The target is a MoaD/ThiS family protein from Natrarchaeobius.

Target sequence: MTVEIRVFGPFRDVVGRKHVTWPVTRGMTVDDLLTELVERHPAVEHYLYDDDELVHRIAITKNKAHIGQLEGVDTVIEDGDTIRIAPPVSGGGSADYQPTEFGR

Starting nanobody, numbered sequentially along the chain: QVQLQESGGGLVQPGGSLRLSCAASGRIEGRYFMSWFRQAPGKEREFVAVAPGSGGSTFYADSVQGRFTVSRDDAKNTVYLQMNSLKPEDTAVYYCAIDIFDRSGYYSRYWGQGTQVTVSS

The two are predicted to dock like this:
């Protein structure tokens, strides 16, 4: 079983690619996936967590649904899912990161 | 807004050392990290090291672990990259970056202009 992870902004910079095919097992949750991502790319931790809590307003979607509309980090990942991870950006930011890339 | 200025690049022989500096200026409000990236000719920009703002751990890319040390002087809003045992593979433009999570929880990233490091005999 595999999923596609699409990473944006600082996540892309640390991971080194926009898209990664990721192996998953039955019953694996978003929380498990994030834990594995940090294990493989430790610097990701700084952008995902603040004092062991997920960064406020973090943009994580399973397919086209934000996980806040699902079961949050307990959302189960299924074979063929697309998981998108983006930082909490505003629409008027002056940084190099462009929010419009999130939908790719 | 935030501006970053790198310095300390240059030409060095294999096995040599360089110390890069990056000074941040402007308004920095919220939790922030400073980090180093590099881009060799014809390659994608890659992560090198991160210096967290408080309490967090430093992390290094596998290719530089044990040779590079990142440190921070909060009084000067400056991050340093001490590069030892340099190899030709370390030749790249080195970029400083700052990541800011503002008090409303929004993320921003700013880049420096880069400083060239060339390792050649």

Every structure and binding outcome here comes from a computer prediction, and none has been measured in an experiment.

## Position 59

What does Phe59→Tyr do in the binder's CDR2?

The mutant ranks higher than the starting design and becomes the best design so far. The ring still rests against the target's Pro42, Ala43 and His46, and its new hydroxyl forms a hydrogen bond with Glu45. That added bond is the likely source of the gain.

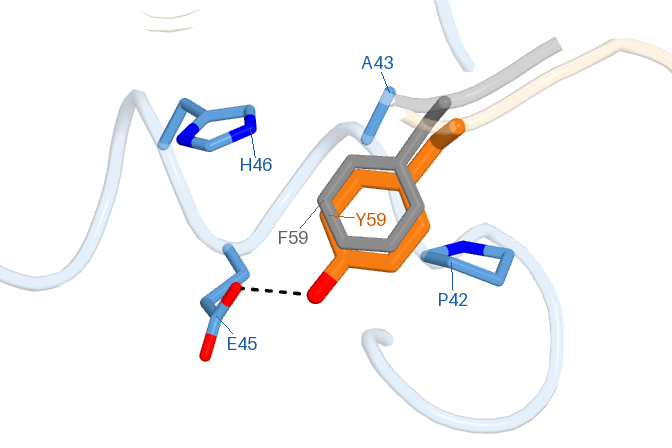
Phe59→Tyr beside target Pro42, Ala43, Glu45 and His46, with the old side chain gray, the new one orange and the target's residues blue. Dashes in these pictures mark polar contacts in a single prediction; some don't hold up in repeat predictions, and the text doesn't count them.

## Position 33

How does Phe33→Pro fare in CDR1?

It is a poorer predicted binder, so Phe33 stays. Phenylalanine lies against the target's His46 and Tyr47, which the much smaller proline only grazes. Contacts also shift in CDR3, where the binder's Ser104 loses its backbone hydrogen bond to target Arg57. This patch seems to need a bulky group covering it.

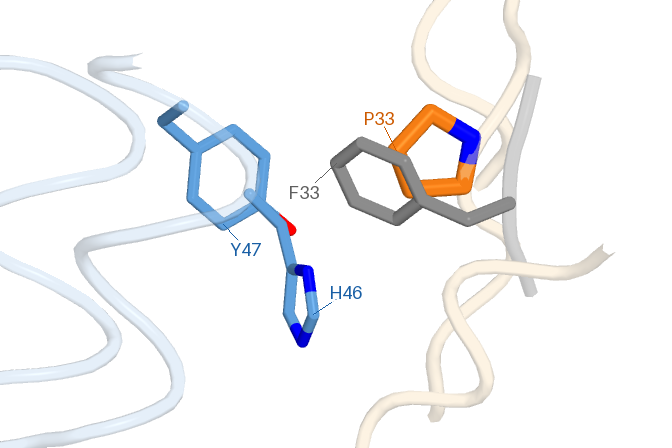
Phe33→Pro with target His46 and Tyr47.

## Position 107

What happens with Tyr107→Asn in CDR3?

The mutant ranks far lower and is dropped. Tyrosine nestles among the target's Pro10, Tyr47, Pro87 and Pro88, with a backbone-to-backbone hydrogen bond to Pro88. With asparagine, no reliable binding arrangement is predicted. A short polar amide is probably a poor match for this cluster of rings.

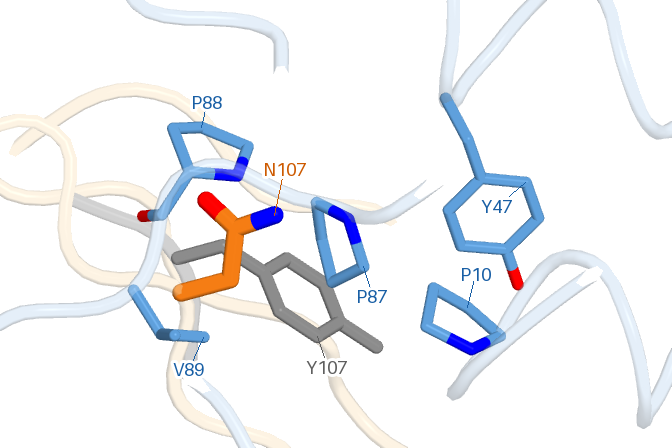
Tyr107→Asn, laid onto the earlier design's pose, with target Pro10, Tyr47, Pro87, Pro88 and Val89.

## Position 31

What is the effect of Arg31→Met in CDR1?

Predicted binding is much poorer, and Arg31 is kept. Arginine leans on the target's Asp50 and forms a salt bridge with it. Methionine is long and flexible too, but uncharged, and the complex cannot be placed with confidence. The charge pair may help hold this pose.

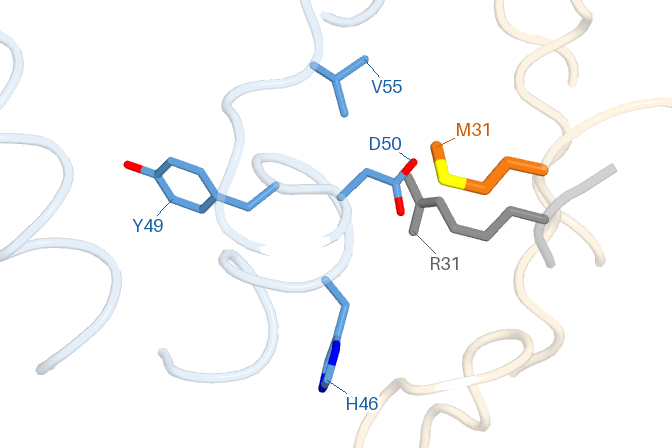
Arg31→Met near target His46, Tyr49, Asp50 and Val55.

## Position 107 again

How does Tyr107→Leu compare?

It ranks lower, leaving tyrosine in place. Leucine keeps the backbone bond to the target's Pro88 and still contacts Pro10, Tyr47 and Pro88, but it trades Pro87 for Tyr97. The loss is milder than with asparagine, suggesting that nonpolar bulk does part of the job and a flat ring fits the prolines better.

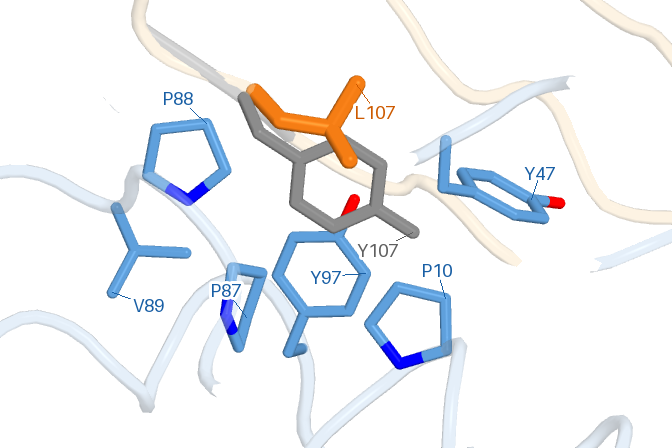
Tyr107→Leu among target Pro10, Tyr47, Pro87, Pro88, Val89 and Tyr97.

## Position 57

What comes of Ser57→Thr in the binder's CDR2?

The ranking is about the same, and the change is not carried forward. Both residues form a hydrogen bond to the target's His46 through their backbone, so threonine's extra methyl group probably has little to add or disturb.

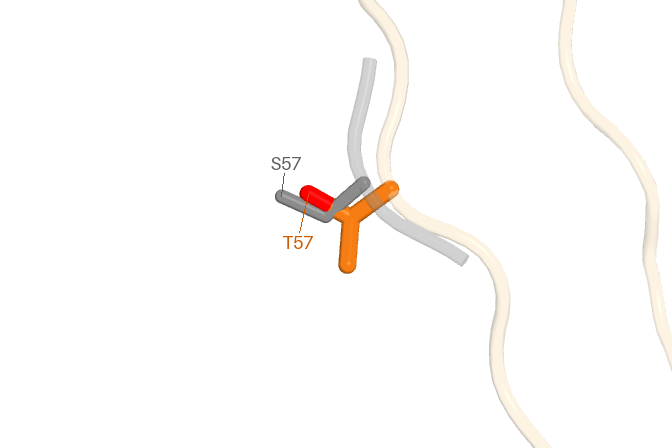
Ser57→Thr, with no target residue close enough to be drawn.

## Position 31 again

What about Arg31→Leu?

This mutant is a far poorer predicted binder and is set aside. Leucine cannot form arginine's salt bridge to the target's Asp50, and no dependable pose emerges. Straight and branched nonpolar side chains have now given the same result, which points to the missing charge.

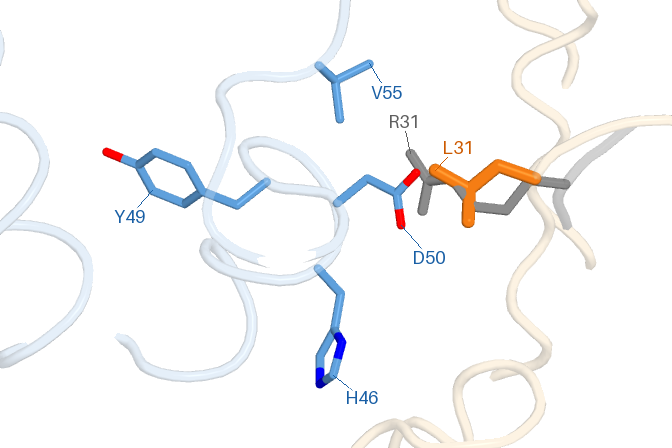
Arg31→Leu near target His46, Tyr49, Asp50 and Val55.

## Positions 33, 59 and 107

What do Phe33→Tyr, Tyr59→Phe and Tyr107→Phe do together?

They rank lower, and none is kept. The binder's Tyr33 adds a hydrogen bond to the backbone of target His46, while Phe59 gives up the bond to Glu45. Phe107 retains tyrosine's contacts and also reaches target Val89. Elsewhere, the binder's Arg109 loses its hydrogen bond to target Tyr47. Undoing the earlier gain at 59 may contribute, but the changes cannot be judged separately.

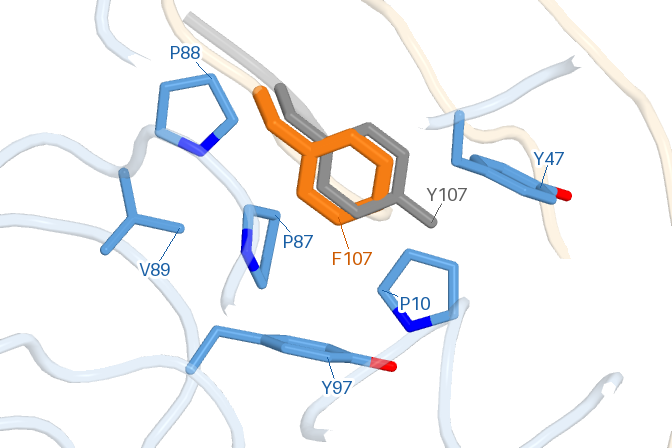
Tyr107→Phe among target Pro10, Tyr47, Pro87, Pro88, Val89 and Tyr97.

## Positions 31, 99 and 107

How does the combination of Arg31→Phe, Asp99→Asn and Tyr107→Glu fare?

It falls far down the ranking and is discarded. No trustworthy pose is predicted. The mutant removes the charge that pairs with target Asp50, alters the CDR3 aspartate that hydrogen-bonds to target Tyr47, and puts an acid where a ring met the target's prolines. Single changes at 31 and 107 were already very costly, so this says little about Asn99.

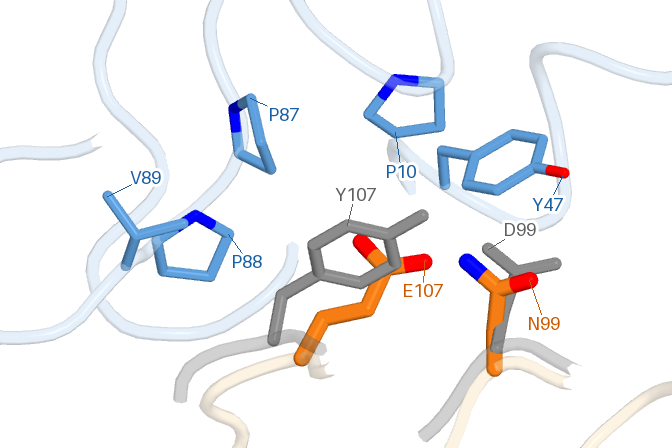
Tyr107→Glu and Asp99→Asn, laid onto the earlier design's pose, with target Pro10, Tyr47, Pro87, Pro88 and Val89.

## Position 106

What does Tyr106→Gly do in CDR3?

Predicted binding hardly moves, and Tyr106 stays. Tyrosine lies against the target's Arg57, Val89 and Ser90, whereas glycine only brushes that surface. The loop's bonds rearrange: the binder's Tyr107 loses its backbone bond to target Pro88 and gains one to Ser90, and the binder's Ser108 bonds to the backbone of target Gly92. These may offset the missing ring.

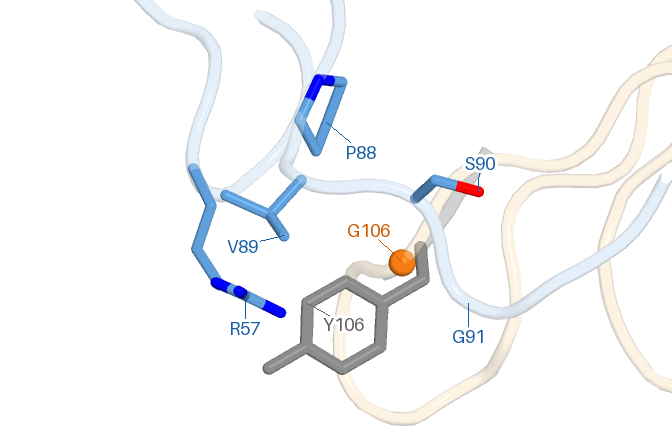
Tyr106→Gly with target Arg57, Pro88, Val89, Ser90 and Gly91.

## Position 105

What follows from Gly105→Thr, one step along the loop?

The mutant ranks much lower and is not kept. Glycine skims the target's His56, Arg57 and Pro88, and threonine makes no lasting contact. Its neighbors lose backbone hydrogen bonds, binder Ser104 to target Arg57 and binder Tyr107 to target Pro88. Glycine probably allows a loop shape that a branched residue resists.

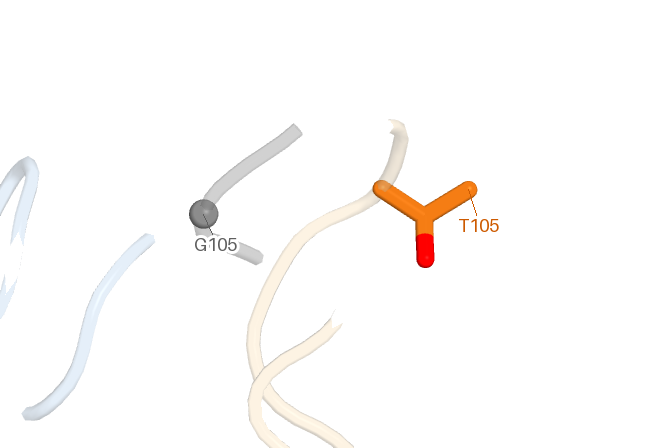
Gly105→Thr, with the old binder laid onto the new pose and no target residue close enough to be drawn.

## Positions 32, 33 and 52

What happens when Tyr32→Asp, Phe33→Pro and Pro52→Phe arrive together?

The result is a better predicted binder, and all three changes enter the best design so far. The pose shifts. In CDR2, Pro52 touched only the target's His46, while Phe52 spans Ala43, His46 and Tyr47. Pro33 sits against target Tyr47, and position 32 has no steady contact before or after. The binder's Tyr59 now lies on target Val14 and bonds to its backbone, while the binder's Arg31 stops packing against target Asp50.

Pro33 ranked lower on its own, so perhaps the ring at 52 takes over the patch that Phe33 covered. This mutant cannot assign the gain to any one change.

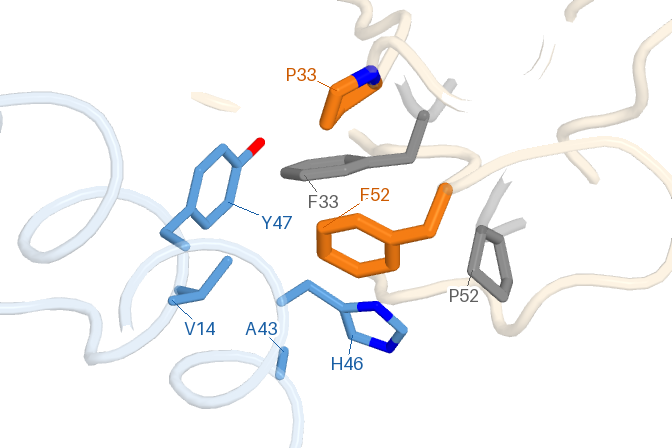
Pro52→Phe and Phe33→Pro with target Val14, Ala43, His46 and Tyr47.

## Position 106 in the shifted pose

What does Tyr106→Gly do now?

This time it ranks lower, so tyrosine remains. Here Tyr106 forms a hydrogen bond to the target's Arg57 as well as lying against Arg57, Val89 and Ser90. Glycine only just reaches Pro88 and Ser90, and no new bonds appear. With more to lose and nothing to offset it, the same change plausibly costs more.

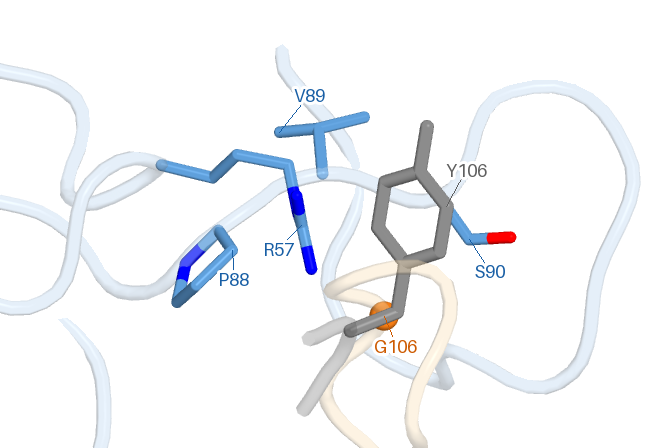
Tyr106→Gly with target Arg57, Pro88, Val89 and Ser90.

## Position 59 in the shifted pose

What is the effect of Tyr59→Phe?

The mutant ranks higher and takes over as the best design so far. The ring stays against the target's Val14 and Ala43, losing only the hydrogen bond to Val14's backbone. The contacts alone do not explain the gain. One possibility is that a hydroxyl that helped beside target Glu45 costs more to bury in this nonpolar spot than its bond repays.

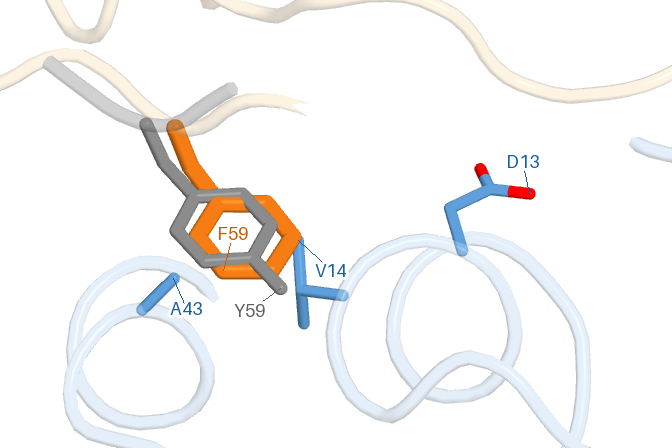
Tyr59→Phe with target Asp13, Val14 and Ala43.

## Position 105 again

How does Gly105→Ile fare?

Predicted binding is poorer, and glycine is retained. Like glycine, isoleucine only skims the target, here at Arg57, Pro88 and Val89. Target Arg57 loses both its hydrogen bond to the backbone of binder Ser104 and its packing with binder Tyr106. As with threonine, a branched side chain seems to disturb the surrounding loop.

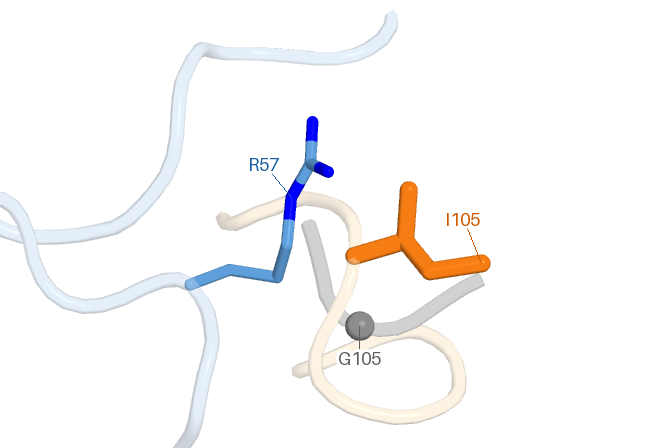
Gly105→Ile with target Arg57.

## Position 52

What comes of Phe52→Tyr?

It ranks far lower, and Phe52 stays. Both rings contact the target's Ala43, His46 and Tyr47, so the contacts do not account for the drop. The hydroxyl gains no hydrogen bond to the target and may be crowded or buried without a partner.

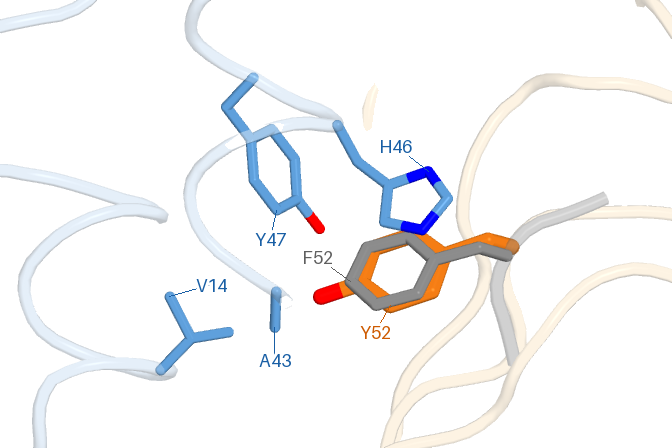
Phe52→Tyr with target Val14, Ala43, His46 and Tyr47.

## Position 106 again

What about Tyr106→Lys?

The mutant is a poorer predicted binder and is left behind. Lysine still lies along the target's Val89 and Ser90, but loses tyrosine's packing and hydrogen bond with Arg57. Its positive charge may be unwelcome beside arginine. Glycine also gives up Arg57 in this pose, so that contact is the likelier common cause.

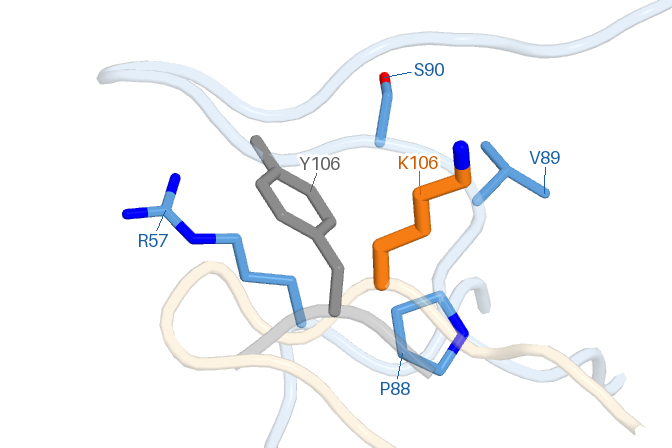
Tyr106→Lys with target Arg57, Pro88, Val89 and Ser90.

## Position 52 again

What does Phe52→Ser do?

The ranking drops sharply, and phenylalanine is kept. Serine touches the target's His46 but no longer reaches Ala43 or Tyr47, and the binder's Ser57 loses its hydrogen bond to His46. A small polar residue probably leaves too much of this patch uncovered.

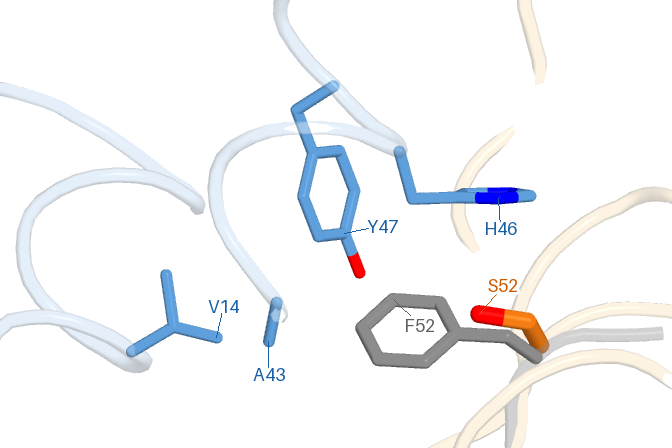
Phe52→Ser with target Val14, Ala43, His46 and Tyr47.

## Another residue at position 52

How does Phe52→Leu compare?

It ranks about level with the best design so far, which keeps Phe52. Leucine covers the target's Ala43, His46 and Tyr47 just as phenylalanine does. His46 gains hydrogen bonds to the backbone of binder Leu52 and Arg31, while losing the one to binder Ser57. Set beside serine and tyrosine, this suggests that the site needs nonpolar bulk, aromatic or not.

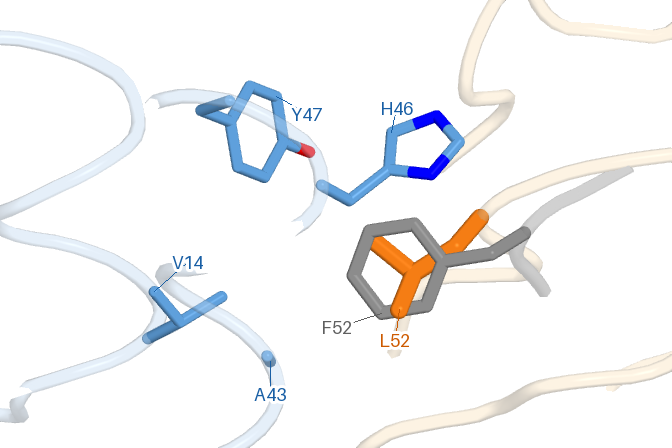
Phe52→Leu with target Val14, Ala43, His46 and Tyr47.

## The final design

The best design overall carries Tyr32→Asp, Phe33→Pro and Pro52→Phe, with position 59 back at its original phenylalanine. It ranks far higher than the starting nanobody, and its interface is predicted with confidence.

Final sequence: QVQLQESGGGLVQPGGSLRLSCAASGRIEGRDPMSWFRQAPGKEREFVAVAFGSGGSTFYADSVQGRFTVSRDDAKNTVYLQMNSLKPEDTAVYYCAIDIFDRSGYYSRYWGQGTQVTVSS

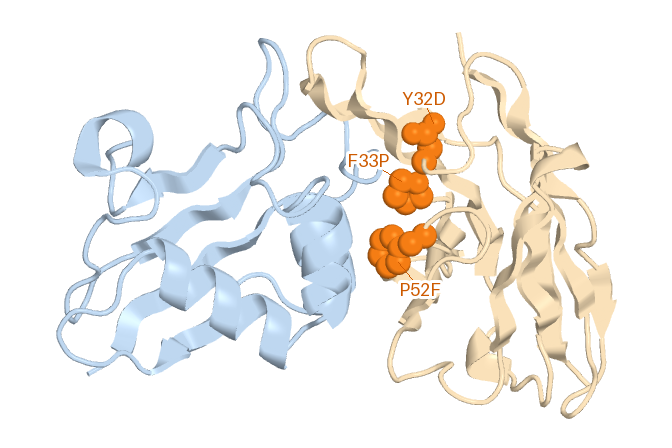
The whole final complex, with the target pale blue, the binder pale orange and the side chains that differ from the start as orange spheres.

## What does this target want from a binder?

On the target's helical patch of Ala43, His46 and Tyr47, the predictions favor a large nonpolar side chain. With Pro33 alongside, phenylalanine or leucine at binder position 52 serves, while serine and tyrosine rank far lower. Position 59 prefers phenylalanine against target Val14 and Ala43, though tyrosine is favored when the pose lets it reach Glu45.

Along the target's loops, the predictions favor CDR3 as it began. Tyr107 fits against target Pro10, Pro87 and Pro88, where leucine does less well and asparagine much worse. Tyr106 engages target Arg57, Val89 and Ser90. Gly105 appears to preserve the loop's backbone bonds, so branched residues are best avoided there.

The final model also pairs binder Arg109 with target Asp13 in a salt bridge, bonds binder Asp99 to target Tyr47, and sets binder Phe101 against target Val55 and Pro88. None of these was changed alone, so their importance is untested. Nonpolar replacements for binder Arg31 are strongly disfavored in the earlier pose, although its salt bridge to target Asp50 is not among the final contacts. As positions 59 and 106 show, a change needs judging afresh once the predicted pose has moved.